The starting design was a 74-residue minibinder set against a DUF4262 domain-containing protein from Glutamicibacter.

Target sequence: MSFEQVRHSMNERIKKYGFTIQYVEAEETSECFAYTIGLTDFGQPEFCVRGMTMEDSGIILNGVATDILHRGDFYAAGHTAAWKGNRILYFARMRGARNYALGVYSRYGSRARVLEIHLMPEGFPAACGGFHPTQN

Starting design: MPRIIEKVIDYQIDPETKEAKLFAFVRYTDSDGEEKELAVGDSTQKIEDPDFPNIDTTPPKRALRRAIERILSQ

Predicted complex (target, then binder):
């Protein structure tokens, strides 16, 4: 499949679903990560998770993207959100995002904003600093 | 000399059809330094629960490995 066919397929999927997820496999010197592409079209940041399996990354990223697209939720750096198992998602500005979310910057250039999501350990208290409660 | 940039699995969860649609590609630079992408397959998997998708990554990983072998053998 050519470069143009790859881009066309991605564009059709983003058009249909509002976003897609790209999972990047770990290498010997780098951890795996995953990120959304498409949420920028709705004036929202994209999101990245690092060091998680494709399945776990998908659960978090789909949950957050669905909350945004279907419930009108909004997340910014410093926000927290409730997560299943009495855990918390923490949203942070992603340093060096251009070196990770290649697909986002290829599509959106300087329009892109990327937040990293951290799944906090059980028992981590919800701190002040803004949050959007969610039931994912 | 070709160089591998990254191995990518692009995917969607379709809640209406209860399917995960996967699309694998390798991003690389060719011998002339041009960035390229080699698509190596797509697949669709049934999922039982869209909130807890159980995605089988073995087929796309195998396809990515084969694509890398082809790129590096140029």
């Amino acid at each position: 499949m050519s470069f143009e066919q790859v881009r066309h397929s991605m564009n059709e999927r983003i058009k249909k679903y509002g976003f897609t997820i790209q999972y990047v496999e770990a290498e010997e010197t780098s951890e795996c990560f995953a990120y959304t592409i498409g949420l920028t079209d709705f004036g929202q940041p994209e999101f990245c998770v690092r060091g998680m399996t494709m399945e776990d990354s998908g659960i978090i990223l789909n949950g957050v993207a669905t909350d945004i697209l279907h419930r009108g939720d909004f997340y910014a750096a410093g926000h927290t959100a409730a997560w299943k198992g009495n855990r918390i998602l923490y949203f942070a500005r992603m340093r060096g995002a251009r070196n990770y979310a290649l697909g986002v910057y290829s599509r959106y250039g300087s329009r892109a904003r990327v937040l990293e999501i951290h799944l906090m350990p059980e028992g981590f208290p919800a701190a002040c600093g803004g949050f959007h409660p969610t039931q994912n | 000399m070709p160089r591998i940039i990254e191995k990518v699995i692009d995917y969607q969860i379709d809640p209406e059809t209860k399917e995960a649609k996967l699309f694998a590609f390798v991003r690389y630079t060719d011998s002339d330094g041009e960035e390229k992408e080699l698509a190596v397959g797509d697949s669709t998997q049934k999922i039982e629960d869209p909130d807890f998708p159980n995605i089988d990554t073995t087929p796309p990983k195998r396809a990515l490995r084969r694509a890398i072998e082809r790129i590096l053998s140029q």

The binder's first strand ran along the edge of a target strand, with binder K7, I9 and Y11 making backbone hydrogen bonds to target E25, Y23 and I21. On one side, binder I9, Y11, L22, I55 and T57 gathered around target M54. On the other, binder D10 formed a salt bridge with target R13, while F23 and F25 covered target V6. All structures and outcomes here were computed, and none was measured in a laboratory.

## Candidate 1: D10E

When D10E was introduced, predicted binding improved. In the binder's first strand, glutamate kept the salt bridge to target R13 and the hydrogen bond to T20, giving up one to Q22. It also touched target M10, suggesting that the extra methylene added packing while preserving the charge pair. This became the parent sequence, the basis for further substitutions.

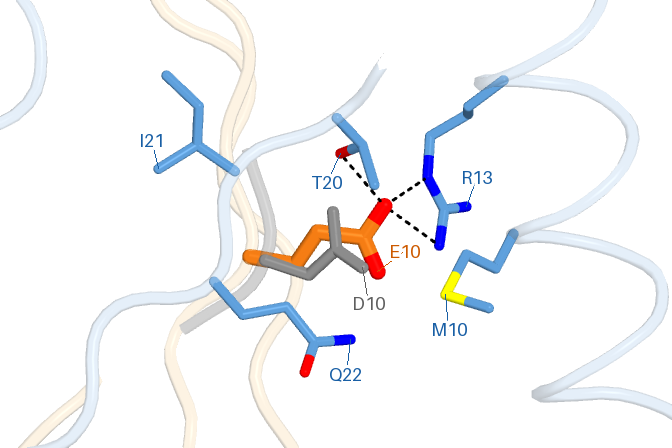
D10E near target M10, R13, T20 and Q22, with the old side chain gray, the new one orange and target residues blue. These views use one predicted model apiece and draw its polar contacts as dashes; the text goes by what most predictions agree on, which may be fewer bonds.

## Candidate 2: V8I + Q12R + F23L + F25V

V8I + Q12R + F23L + F25V was neutral for predicted binding. Binder I8 still met target Q22, but R12 lost target T20. In the second strand, L23 retained only target V6, and V25 made no lasting contact. Binder E10 regained its hydrogen bond to target Q22, so gains may have offset losses. The parent sequence stayed.

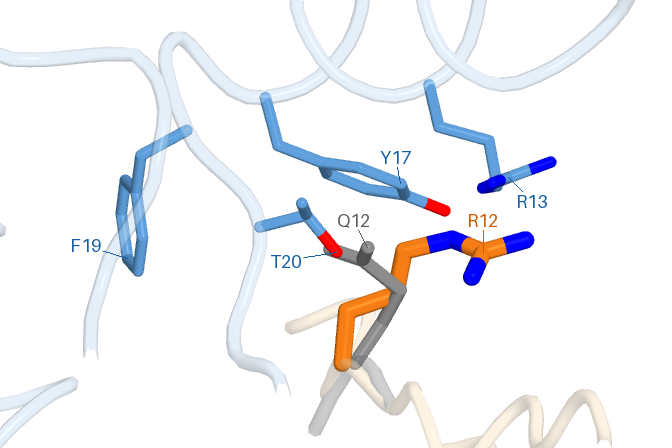
Q12R with target R13, Y17, F19 and T20.

## Candidate 3: F25Q + A39K

F25Q + A39K destabilized the modelled complex and was dropped. Binder F25 had rested against target Q22, and A39, in the third strand, against target M1. Both replacements only grazed the target. Flexible polar side chains may have covered this surface poorly, though neither was tested alone.

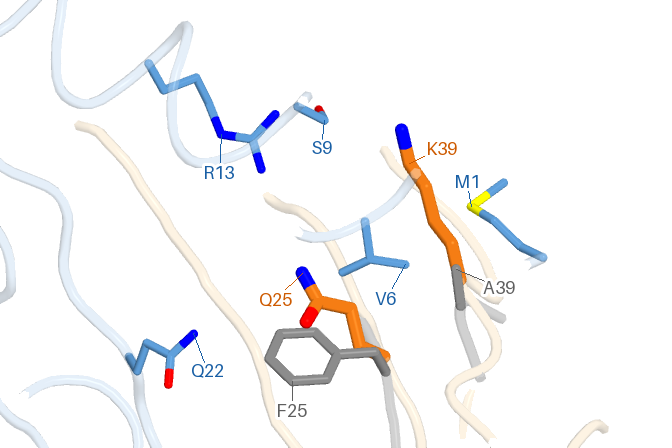
F25Q + A39K with target M1, V6 and Q22.

## Candidate 4: E6Y + K21A + L22K

Carrying E6Y + K21A + L22K, the binder was predicted to be much weaker than the parent sequence, which was retained. Binder Y6 kept target V24 and L102 and added a hydrogen bond to Y35, while K21 had had little contact to lose. Replacing L22 with lysine removed a hydrophobic partner of target M54, a plausible but unisolated cause.

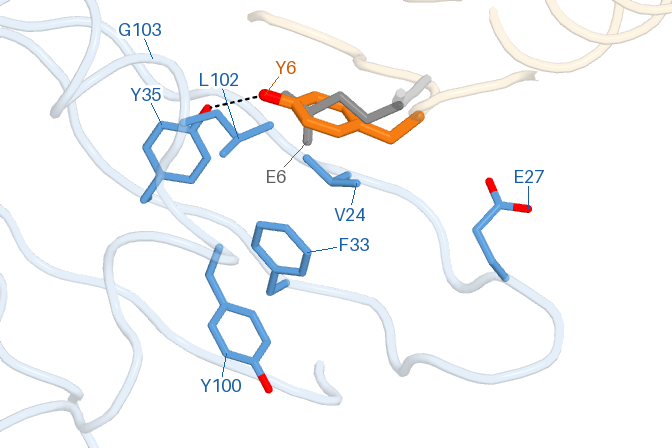
E6Y with target V24, Y35 and L102.

## Candidate 5: I9L + Q12T + P53I

With I9L + Q12T + P53I, modelled binding was looser, and the set was discarded. Binder L9 preserved the strand pairing and the contact with target M54. However, T12 lost the hydrogen bond to target T20, and loop residue I53 kept target I59 but lost E55. The cost could not be assigned to any one substitution.

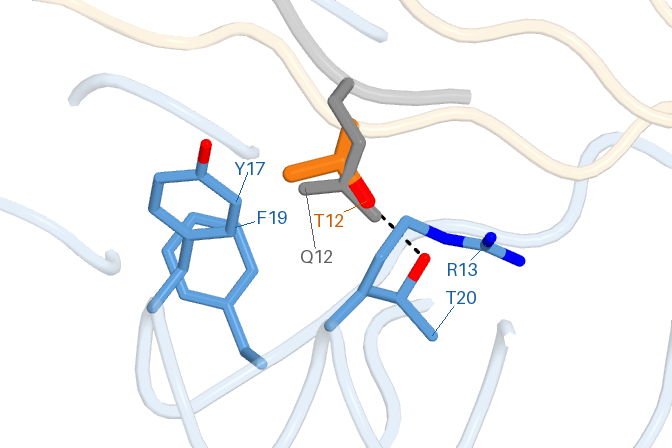
Q12T with target R13, Y17 and T20.

## Candidate 6: E10L + I55D

When E10L + I55D entered the parent sequence, predicted binding fell sharply, and the pair was rejected. The complex could not be placed reliably, so the new contacts were unknown. Leucine could not supply binder E10's salt bridge to target R13, and aspartate put an acid where loop residue I55 had met target M54 and E55. Either could have hurt.

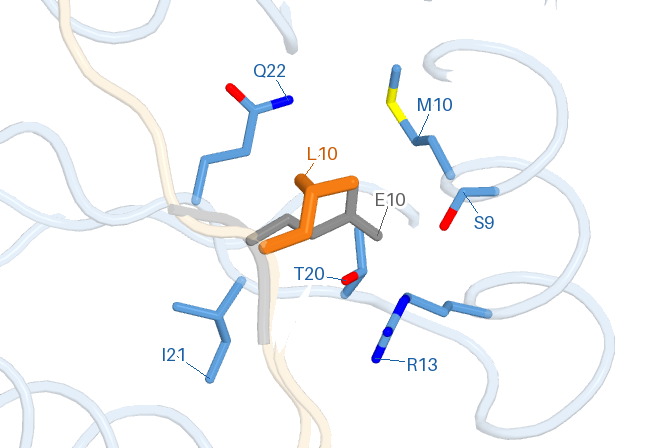
E10L with target M10, R13, T20 and Q22.

## Candidate 7: K7R + Y11F

K7R + Y11F was a predicted winner and became the parent sequence. Binder R7 kept the salt bridges to target E25 and E27, restored the backbone pairing with E25 and added a hydrogen bond to the A26 backbone. Binder F11 gave up tyrosine's hydrogen bonds to the backbone of target M54 and G58, yet still lay against both, and against I21 and Y23. The hydroxyl thus seemed dispensable, though the gain belonged to the pair.

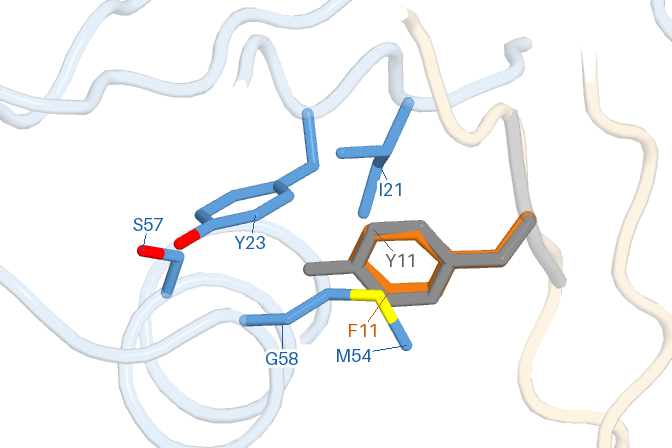
Y11F with target I21, Y23, M54 and G58.

## Candidate 8: R7S + E37V + F52W + K61V

R7S + E37V + F52W + K61V made the predicted complex less stable and was set aside. Binder V37 added contact with target V6, and W52 with target I59 and K84. But S7 lost both salt bridges, and V61, in the binder's helix, nearly lost target E25. Removing positive charge beside target E25 and E27 probably outweighed the added packing.

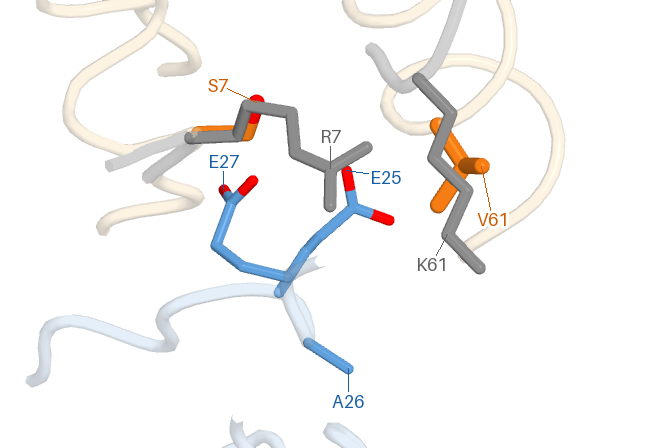
R7S + K61V with target E25, A26 and E27.

## Candidate 9: F11H + F23E

Carrying F11H + F23E, the binder was expected to be far weaker, so the parent sequence stood. Binder H11 gained a hydrogen bond to target N62 but lost Y23 and G58. Binder E23 exchanged ring packing against target R13 for a salt bridge, plus a hydrogen bond to S9. Binder L22 and I55 also left target M54. The new polar bonds apparently did not repay the lost nonpolar contact.

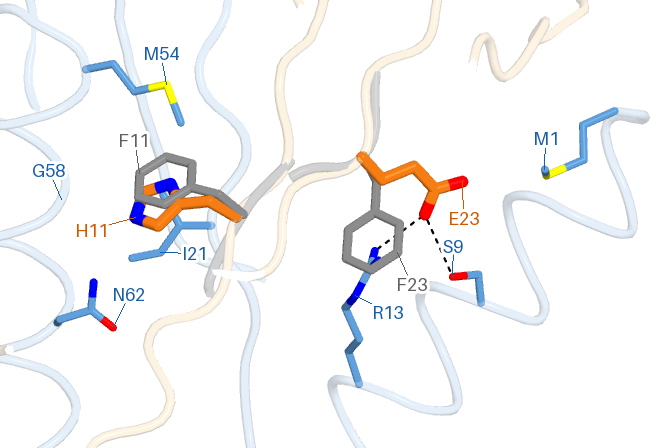
F11H + F23E with target S9, R13, I21, M54 and N62.

## Candidate 10: E6Q + K21G + A39P

With E6Q + K21G + A39P, the modelled binder held the target more tightly, and all three were carried forward. Binder Q6 stayed against target V24 and L102, and its amide added a hydrogen bond to the Y100 backbone. Glycine at binder position 21 removed a like-charge approach to target K16, along with a hydrogen bond to Y17. Binder P39 reached target V6 as well as M1. Any of these could have contributed.

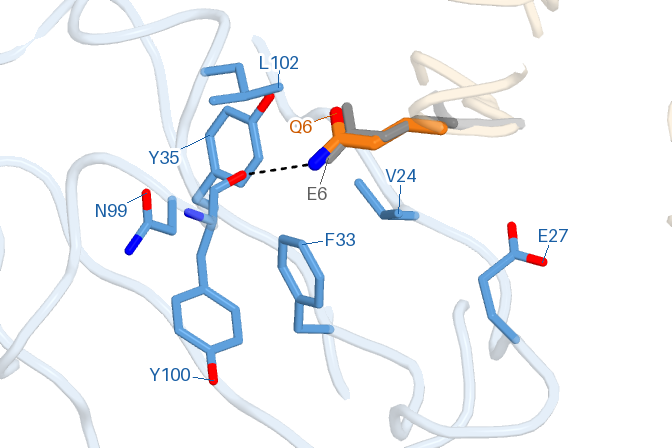
E6Q with target V24, Y100 and L102.

## Candidate 11: I5L + Q12Y + E35V + N54V

When I5L + Q12Y + E35V + N54V was introduced, predicted binding improved, giving a new parent sequence. Binder Y12 traded glutamine's hydrogen bonds to target F19 and T20 for packing against R13 and Y17, both good partners for a ring. Binder I13 gained a backbone hydrogen bond to target N62. The other three substitutions only skimmed the target, making Y12 the most visible change but not a proven cause.

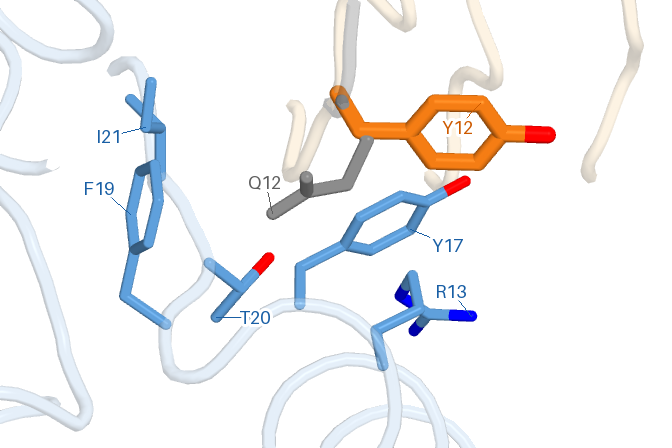
Q12Y with target R13, Y17, F19 and T20.

## Candidate 12: I55R

I55R was a heavy loser for predicted binding and was dropped. Binder I55 had nestled against target M54 and E55, with a backbone hydrogen bond to the latter. Arginine hardly reached target E55 and formed no salt bridge, despite the opposite charges. This loop position appeared to depend on close nonpolar fit.

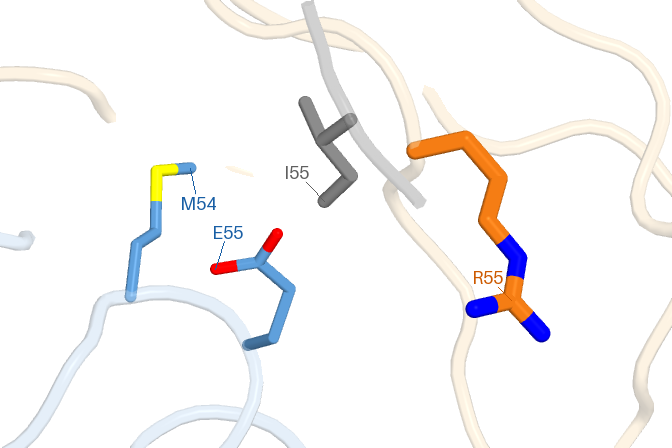
I55R with target M54 and E55.

## Candidate 13: Q6F + D51F + I55Y

Q6F + D51F + I55Y strongly destabilized the modelled complex and was not kept. Binder F6 gained target F33 but lost the hydrogen bond to Y100. Binder F51 remained peripheral, and Y55 kept isoleucine's contacts. Nearby, binder P53 lost target E55, perhaps through crowding, but the contacts did not explain so large a drop.

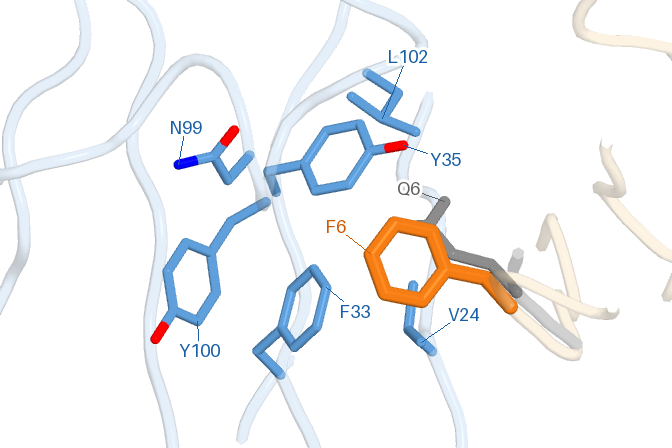
Q6F with target V24, F33, Y100 and L102.

## Candidate 14: F11P + D14M

Carrying F11P + D14M, the binder was predicted to be much weaker, and the pair was discarded. Proline has no backbone NH, and binder P11 lost the strand pairing with target I21, keeping contact only with M54. Binder M14 lost aspartate's hydrogen bond to target Y17. The broken pairing was probably the greater cost.

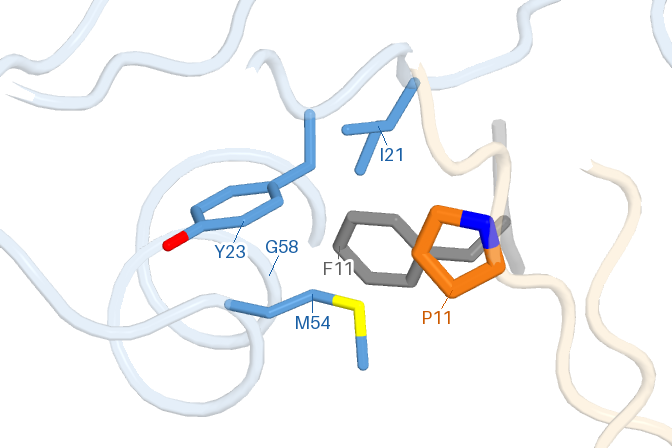
F11P with target I21, Y23, M54 and G58.

## Candidate 15: E10F + K61E

With E10F + K61E, computed binding was far looser, and the parent sequence remained. Binder F10 touched target M10, R13 and T20 but made neither the salt bridge nor the hydrogen bond. Binder E61 brought a negative charge close to target E25. Both substitutions plausibly worsened the charge match.

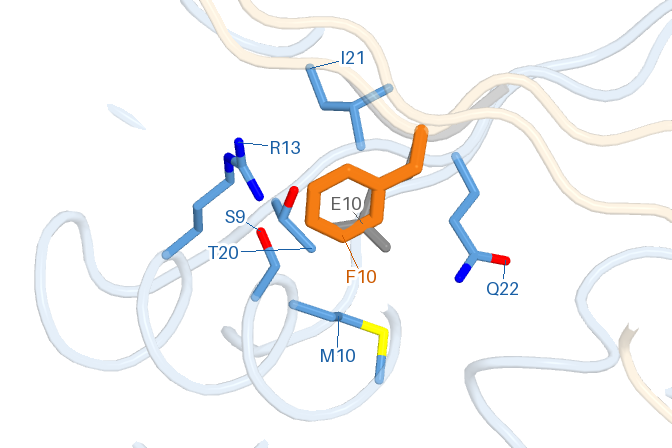
E10F with target M10, R13, T20 and Q22.

## Candidate 16: Y12F

When Y12F was introduced, predicted binding was essentially unchanged, so tyrosine stayed. Binder F12 still met target Y17 and exchanged R13 for F19. The hydroxyl therefore seemed to contribute little.

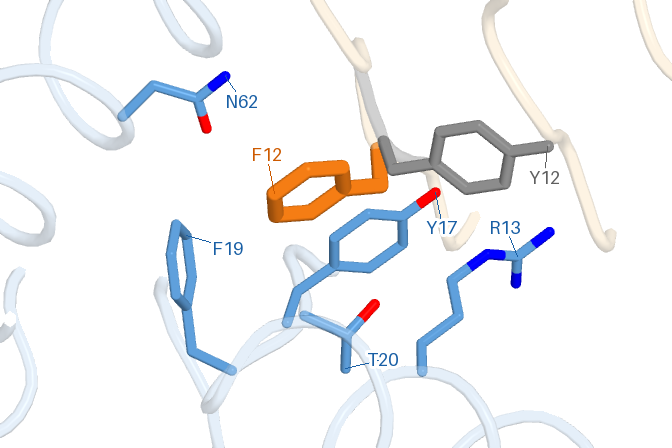
Y12F with target R13, Y17 and F19.

## Candidate 17: I13V

I13V was a loser for predicted binding and was rejected. Binder V13 only brushed target N62, losing the backbone hydrogen bond made by I13. Because that bond did not involve the side chain, the larger isoleucine may have helped by positioning the strand.

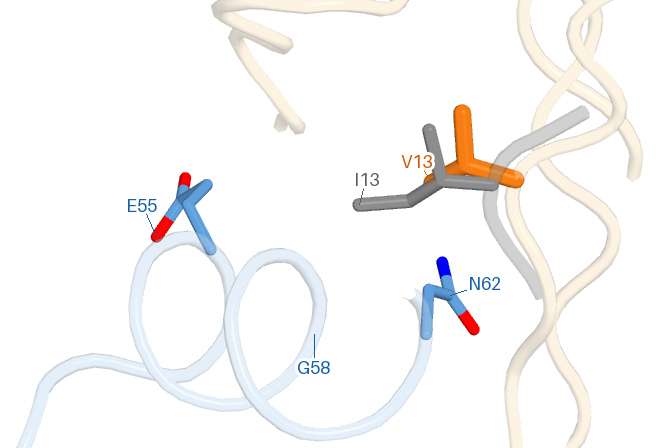
I13V with target E55, G58 and N62.

## Candidate 18: R7A + Y12R + R27T + I55T

R7A + Y12R + R27T + I55T greatly destabilized the predicted complex and was dropped. Binder A7 lost the salt bridges to target E25 and E27, and T27, in the second strand, lost hydrogen bonds to target Q22 and Y35. Binder T55 no longer met target M54. A new hydrogen bond from binder R12 to target N62 apparently could not offset these losses.

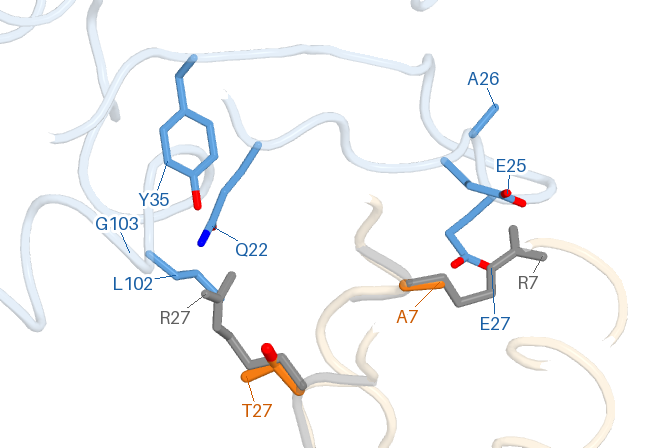
R7A + R27T with target Q22, E25, E27 and Y35.

## The final design and what the predictions favored

Candidate 11 was the best overall, with a confidently modelled interface and far better predicted binding than the start. It carried I5L + E6Q + K7R + D10E + Y11F + Q12Y + K21G + E35V + A39P + N54V.

Final design: MPRILQRVIEFYIDPETKEAGLFAFVRYTDSDGEVKELPVGDSTQKIEDPDFPVIDTTPPKRALRRAIERILSQ

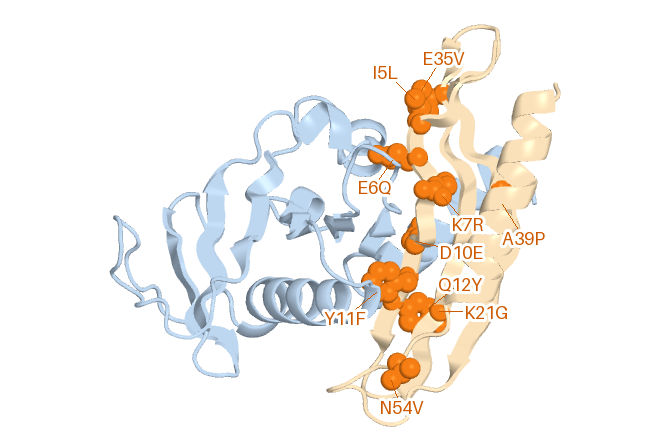
The whole final complex, with the target pale blue, the binder pale orange and side chains differing from the start as orange spheres.

The predictions favored a binder strand paired with target I21, Y23 and E25 through positions 11, 9 and 7. Along it, they favored glutamate at 10 facing target R13, arginine at 7 facing target E25 and E27, and phenylalanine at 11 against target I21 and M54. Either tyrosine or phenylalanine served at binder position 12, and isoleucine beat valine at 13. Binder I55 supplied nonpolar cover for target M54, and every candidate replacing it fared much worse. Binder Q6, R27 and K61 made supporting contacts, though their individual value was not isolated.

The predictions argued against proline in the paired strand, charged side chains around target M54, acids beside target E25 and loss of the acid at binder position 10. Apart from I55R, these warnings came from combined substitutions and remained inferences.